Biochemist: An isoleucine juts from a helical patch on our target, the molybdopterin synthase sulfur carrier subunit of a Euryarchaeota archaeon.

The target sequence is: MANYVGCRGTFNCGKPPVLIVASIGEGSFPIRVNGRLAEEFGVSRLSLTVRTPATILDVLDALGTEYPESISTIGEAIPFVSGRHKNATEKLQSGQEITLLMPAAGG

The starting nanobody is: QVQLVESGGGLVQAGGSLRLSCAASGFTIDNYILAWYRQAPGKEREWVAAISTVYGTTKYADSVKGRFTISRDNAKNTVYLQMNSLKPEDTAVYYCYVPGLGSYWGQGTQVTVSA

Predicted complex (target, then binder):
Amino acid sequence: MANYVGCRGTFNCGKPPVLIVASIGEGSFPIRVNGRLAEEFGVSRLSLTVRTPATILDVLDALGTEYPESISTIGEAIPFVSGRHKNATEKLQSGQEITLLMPAAGG
Amino acid sequence: QVQLVESGGGLVQAGGSLRLSCAASGFTIDNYILAWYRQAPGKEREWVAAISTVYGTTKYADSVKGRFTISRDNAKNTVYLQMNSLKPEDTAVYYCYVPGLGSYWGQGTQVTVSA
């Protein structure tokens, strides 16, 4: 299923995601998720457009906007970039893949 | 010291209205997504509404669309949930939630809608 190809919403649906070409704009980030997040999202991989320069917090905000029923599950996930754990305020480089891993059961 | 304090709950007849408030302290709400959740007795906590304060986007669960409105007042560091056309199935403890600072919940405020 192609998200914006099958969608006929009010904005640029049926067009590529909005990209801002200025020095401060929007960037697309690949996201990988597992466990309960993947179950709730219905996918284990997606692409997310966020305002740049971006932090993990900006990605969480955009994810919560796209998957609002999963906001609390998103808040429990541990973010990794390039195999390293990232804090919410750490900055992202263009196009970096972000992995959100659910913690093990019981903590 | 992140803290979220809900208020405005109470007993109301079906068809009535209530406005809930979530006062935040220890952070400013203008850079975070905030959400309302609710939990009825014997049920799991469920998402109700969310506001992205960065983008100004609002989202609603299907069960409350057209009846509930989430809003914010950045000067008062407060998020609101206006609940109209209330039904007995809206009876629950309502919680304010913010994920980005370590997953913080408020203490909850009880809403009871009588038939």

How do they meet?

Structural biologist: All structures and binding changes here are predicted, not measured. Numbering each chain sequentially, that isoleucine is target I71, surrounded by binder I33, A35, Y97 and P99. Binder Y37 hydrogen-bonds to target S72, while CDR2 faces target D61 and T65.

Biochemist: The first step mutates the binder's CDR2 with S52H/Y55I. S52 hydrogen-bonds to target D61, and Y55 rests against target R51 and D61. Does this raise, lower or preserve binding?

Structural biologist: It lowers predicted binding sharply, so the start remains our working design. No reliable pose emerges. Histidine may be too bulky for serine's place, but the two mutations aren't separated.

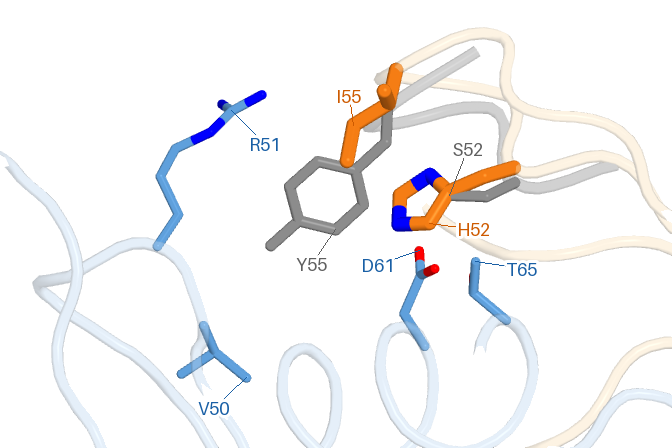
S52H/Y55I on the earlier pose near target R51 and D61, with old side chains gray, new ones orange and target residues blue. Throughout, dashed lines are the polar contacts of just the one model drawn; the description keeps to bonds found in a majority of the models.

Biochemist: In V54I/Y55E, V54 only grazes target R51 and D61, where Y55 rests. Is this variant predicted to bind more strongly?

Structural biologist: Yes, it appears to, and it becomes the working design. I54 grazes D61 and E55 has no lasting contact, so contacts don't explain the gain.

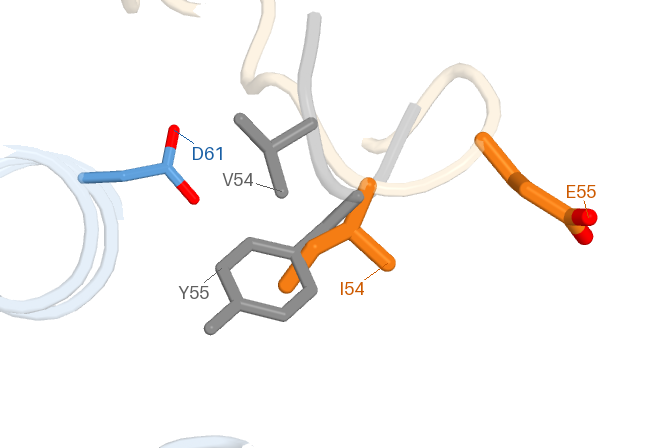
V54I/Y55E near target D61, with the old binder laid onto the new pose.

Biochemist: I33, in CDR1, lies against target G64 and I71. Were the binder to carry I33V, how would it fare?

Structural biologist: Likely far worse than the working design. It has no dependable pose. Valine is just one carbon smaller, which suggests that reach matters here.

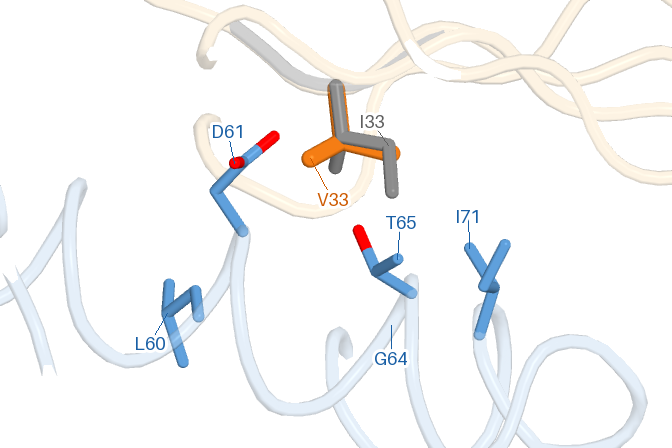
I33V on the earlier pose, near target G64 and I71.

Biochemist: P99, in CDR3, touches target I71. Does P99L compromise binding?

Structural biologist: No, it's a predicted improvement, and we keep it. Leucine retains I71 and adds target L60 and I74, probably filling a hydrophobic patch that proline's compact ring cannot span.

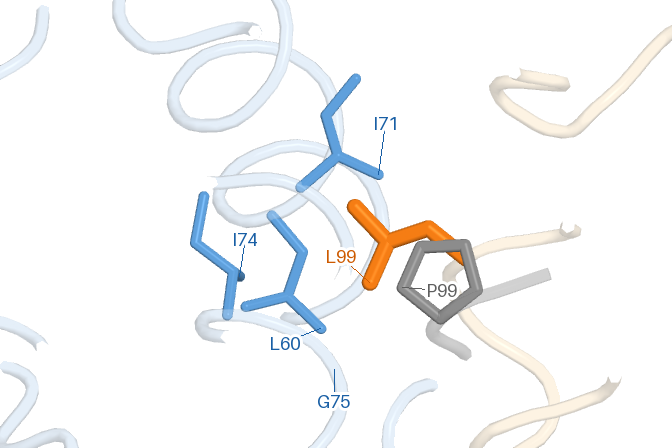
P99L with target L60, I71, I74 and G75.

Biochemist: I54 now sits against target D61, and CDR2's K59 against target T65 and P68. What would you expect from I54V/K59Y?

Structural biologist: Expect much weaker binding, with no credible pose. A rigid ring may fit poorly where flexible lysine lies, though the reversion at 54 could contribute.

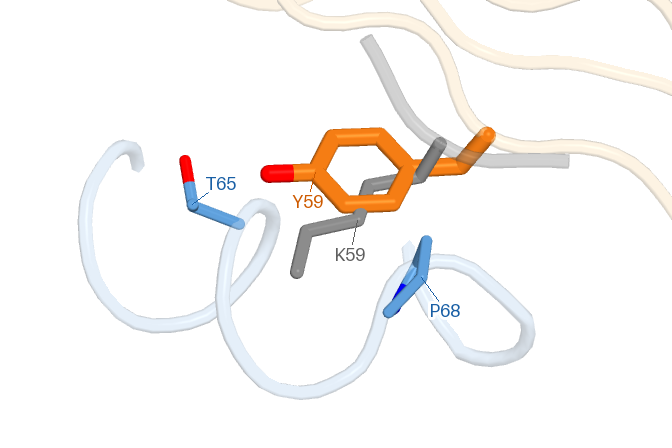
K59Y beside target T65 and P68.

Biochemist: Y32E/K59R changes that lysine along with CDR1's Y32, which leans on target L57. Does binding rise, fall or hold?

Structural biologist: It falls in the prediction. R59 keeps lysine's contacts and hydrogen-bonds to the target's T65 backbone, but E32 leaves L57. Packing shifts elsewhere toward target L60 and G75, and binder A35 and L99 lose I71. The lost hydrophobic contacts may outweigh the new bond.

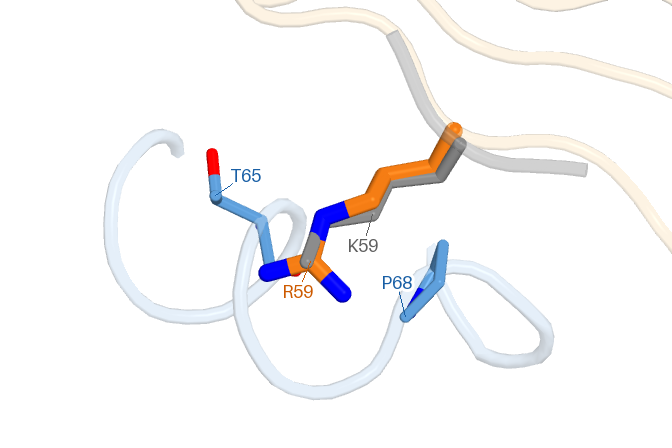
K59R beside target T65 and P68.

Biochemist: In CDR3, L99 covers target L60, I71 and I74, while S103 brushes target G75. Is L99N/S103N predicted to bind more strongly?

Structural biologist: No, it appears far weaker and has no convincing pose. A polar amide probably suits that hydrophobic patch poorly, although neither mutation is tested alone.

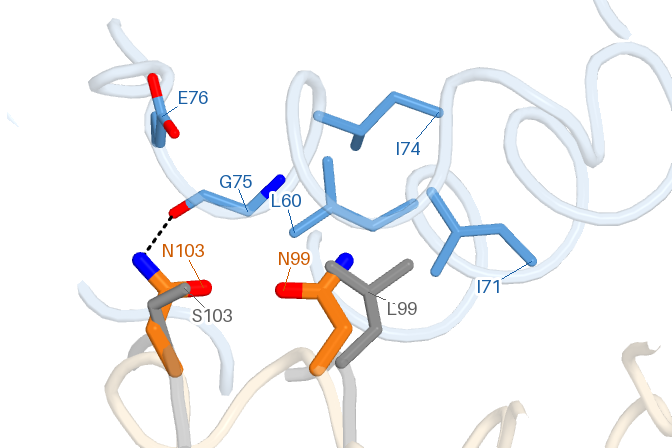
L99N/S103N with target L60, I71, I74 and G75.

Biochemist: CDR2's T57 touches target T65, and S103 still brushes G75. How would a binder carrying T57R/S103H fare?

Structural biologist: Likely far worse than the working design. H103 reaches target E76, but R57 hardly meets T65, and binder I33 loses I71. A peripheral contact seems poor compensation for central packing.

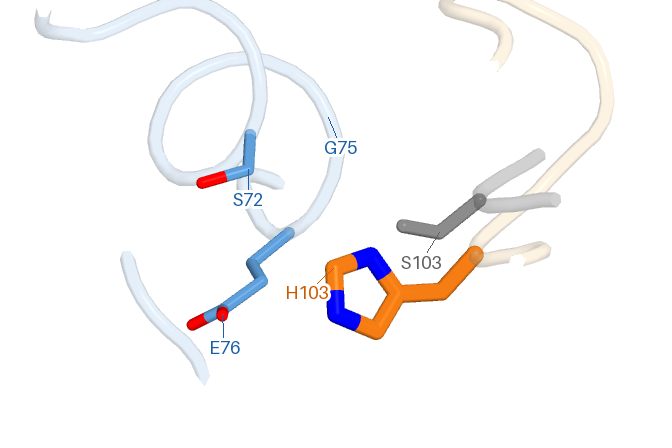
S103H near target S72, G75 and E76.

Biochemist: In CDR2, T53 skims target D61, and T57 rests on T65. Does T53A/T57I compromise binding?

Structural biologist: No, predicted binding improves, and both mutations join the working design. A53's backbone hydrogen-bonds to D61, I57 holds T65, and binder I54 gains target D58. Alanine may let the loop settle closer while isoleucine suits T65's methyl group, but their contributions aren't separable.

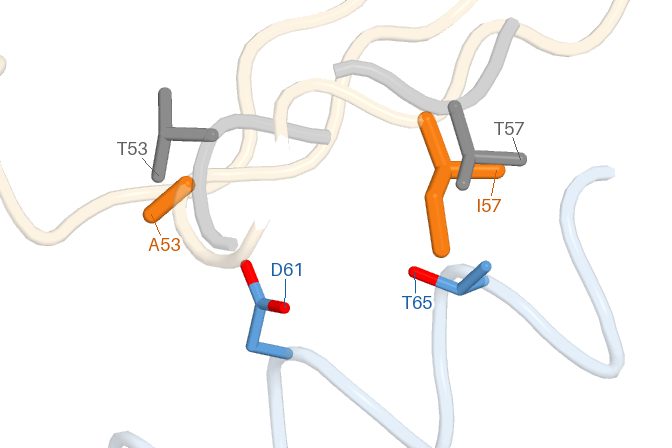
T53A/T57I with target D61 and T65.

Biochemist: Back in CDR1, Y32 meets target L57, and I33 meets G64 and I71. What would you expect from Y32L/I33Q?

Structural biologist: Expect roughly unchanged binding, so the working design stands. Both replacements keep those contacts, and Q33 adds hydrogen bonds to target D61 and T65, while binder I54 loses its packing against D61. The cost of stripping water from polar groups may cancel the gain.

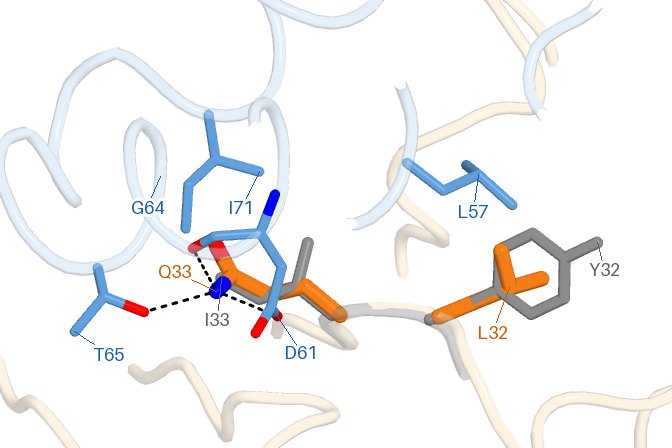
Y32L/I33Q with target L57, D61, G64, T65 and I71.

Biochemist: CDR3's Y97 lies across target I71 and S72. Does Y97R raise, lower or preserve binding?

Structural biologist: It lowers computed binding greatly, leaving no trustworthy pose. Arginine probably loses the ring's packing and puts a charge beside hydrophobic I71.

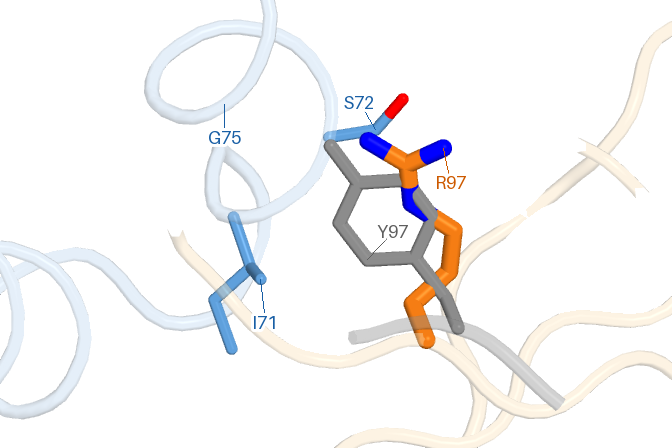
Y97R near target I71, S72 and G75.

Biochemist: CDR1's N31 grazes target L57. I54 contacts target D58 and D61, with a backbone hydrogen bond to the latter. Is N31L/I54R predicted to bind more strongly?

Structural biologist: No, it appears comparable and isn't kept. L31 still only grazes L57, and R54 sits near the like charge of target R51. The contacts don't explain why that is tolerated.

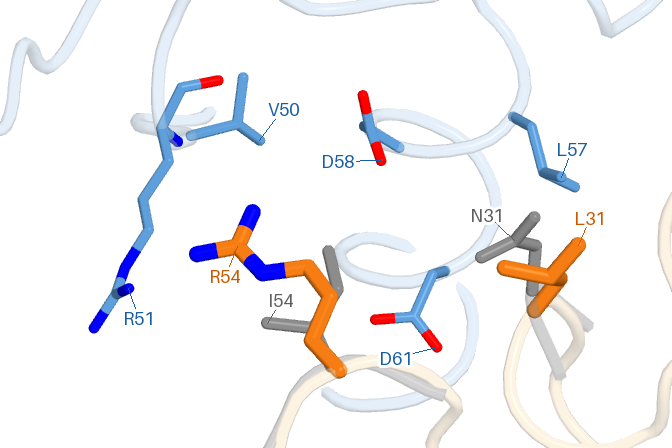
N31L/I54R with target R51, L57, D58 and D61.

Biochemist: With L99 on target L60, I71 and I74, and S103 just reaching G75, how would L99I/S103T fare?

Structural biologist: Much worse, by prediction. I99 touches I74 and G75 but loses L60 and I71, while T103 skims target G75 and E76. Binder Y97 gains a hydrogen bond to the S72 backbone. Branching nearer the backbone may spoil the fit at 99, though T103 could share the blame.

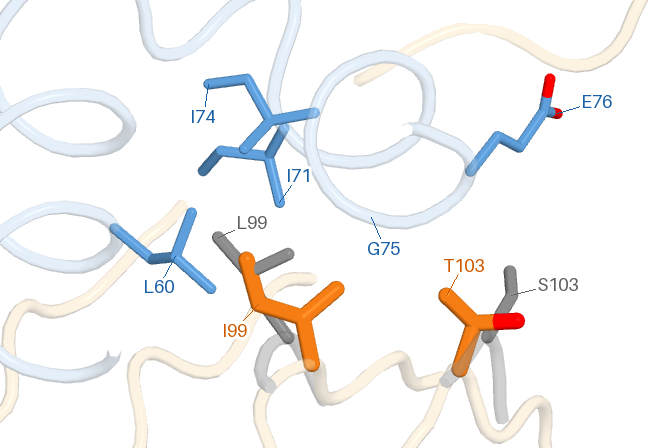
L99I/S103T with target L60, I71, I74, G75 and E76.

Biochemist: N31 has only that glancing contact with target L57. Does N31D compromise binding?

Structural biologist: No, it's predicted to match the working design, which retains N31. Aspartate also scarcely meets L57, so its charge probably stays in water.

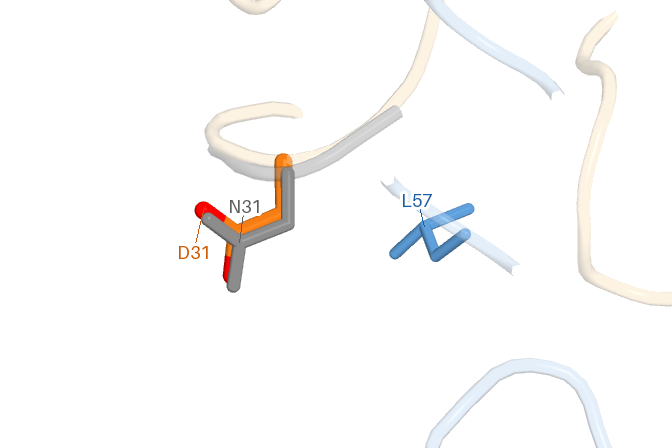
N31D beside target L57.

Biochemist: Y97 covers target I71 and S72, and L99 covers L60, I71 and I74. What would you expect from Y97W/L99G?

Structural biologist: Expect far weaker binding. W97 keeps tyrosine's contacts, but G99 makes no stable ones, and binder I33 loses I71. Binder L101 picks up target L60, P79 and A88, suggesting a loop rearrangement that fails to compensate.

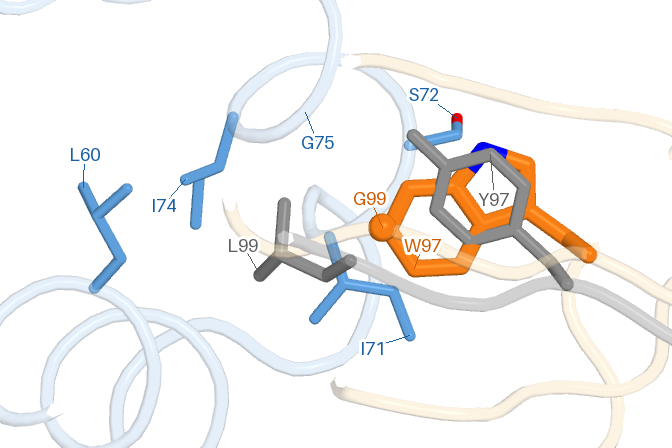
Y97W/L99G with target L60, I71, S72 and I74.

Biochemist: The next step, I54T/L99E, replaces that same leucine and the isoleucine against target D58 and D61. Does it raise, lower or preserve binding?

Structural biologist: It lowers modelled binding steeply. T54 only brushes those aspartates, and E99 touches I71 and I74 without L60. Burying a carboxylate there is probably costly, and a looser CDR2 may add to it.

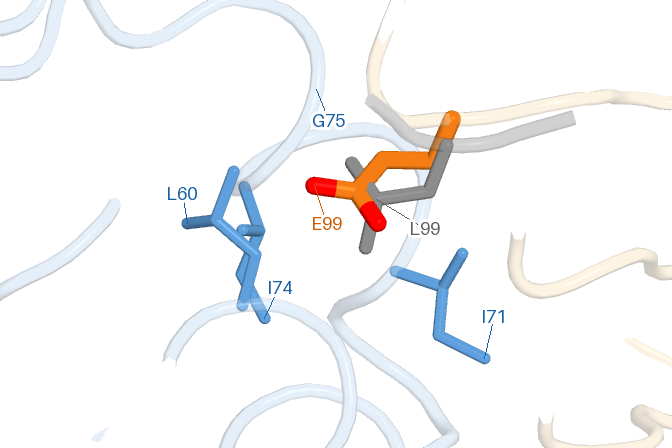
L99E with target L60, I71, I74 and G75.

Biochemist: Which design is best overall?

Structural biologist: The one carrying T53A/V54I/Y55E/T57I/P99L. It is predicted to bind far better than the start, with a confidently modelled interface.

Its sequence is: QVQLVESGGGLVQAGGSLRLSCAASGFTIDNYILAWYRQAPGKEREWVAAISAIEGITKYADSVKGRFTISRDNAKNTVYLQMNSLKPEDTAVYYCYVLGLGSYWGQGTQVTVSA

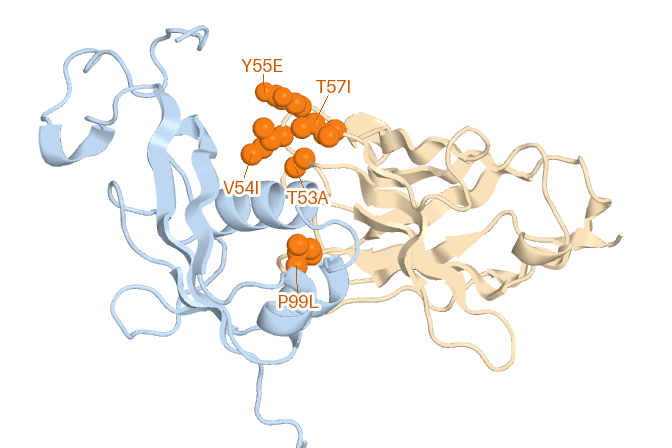
The final complex, with the target pale blue, the binder pale orange and side chains that differ from the start as orange spheres.

Biochemist: So what does this target want from a binder?

Structural biologist: The predictions favor closely fitted nonpolar packing around target I71, from binder I33, A35, an aromatic ring at 97 and leucine at 99, which also reaches target L60 and I74. Around that core, framework Y37 and W105 meet target S72, W47 meets target P68 and E69, and tyrosine or leucine at 32 covers target L57.

In CDR2, they favor small A53 and hydrophobic I54 offering backbone hydrogen bonds to target D61, with I57 and K59 against target T65. E55 comes along without a steady contact, and binder position 31 looks tolerant.

They argue against shortening 33 to valine or putting arginine at 97. Paired mutations also caution against polar, tiny or differently branched residues at 99. Extra hydrogen bonds don't appear to repay lost packing on target I71.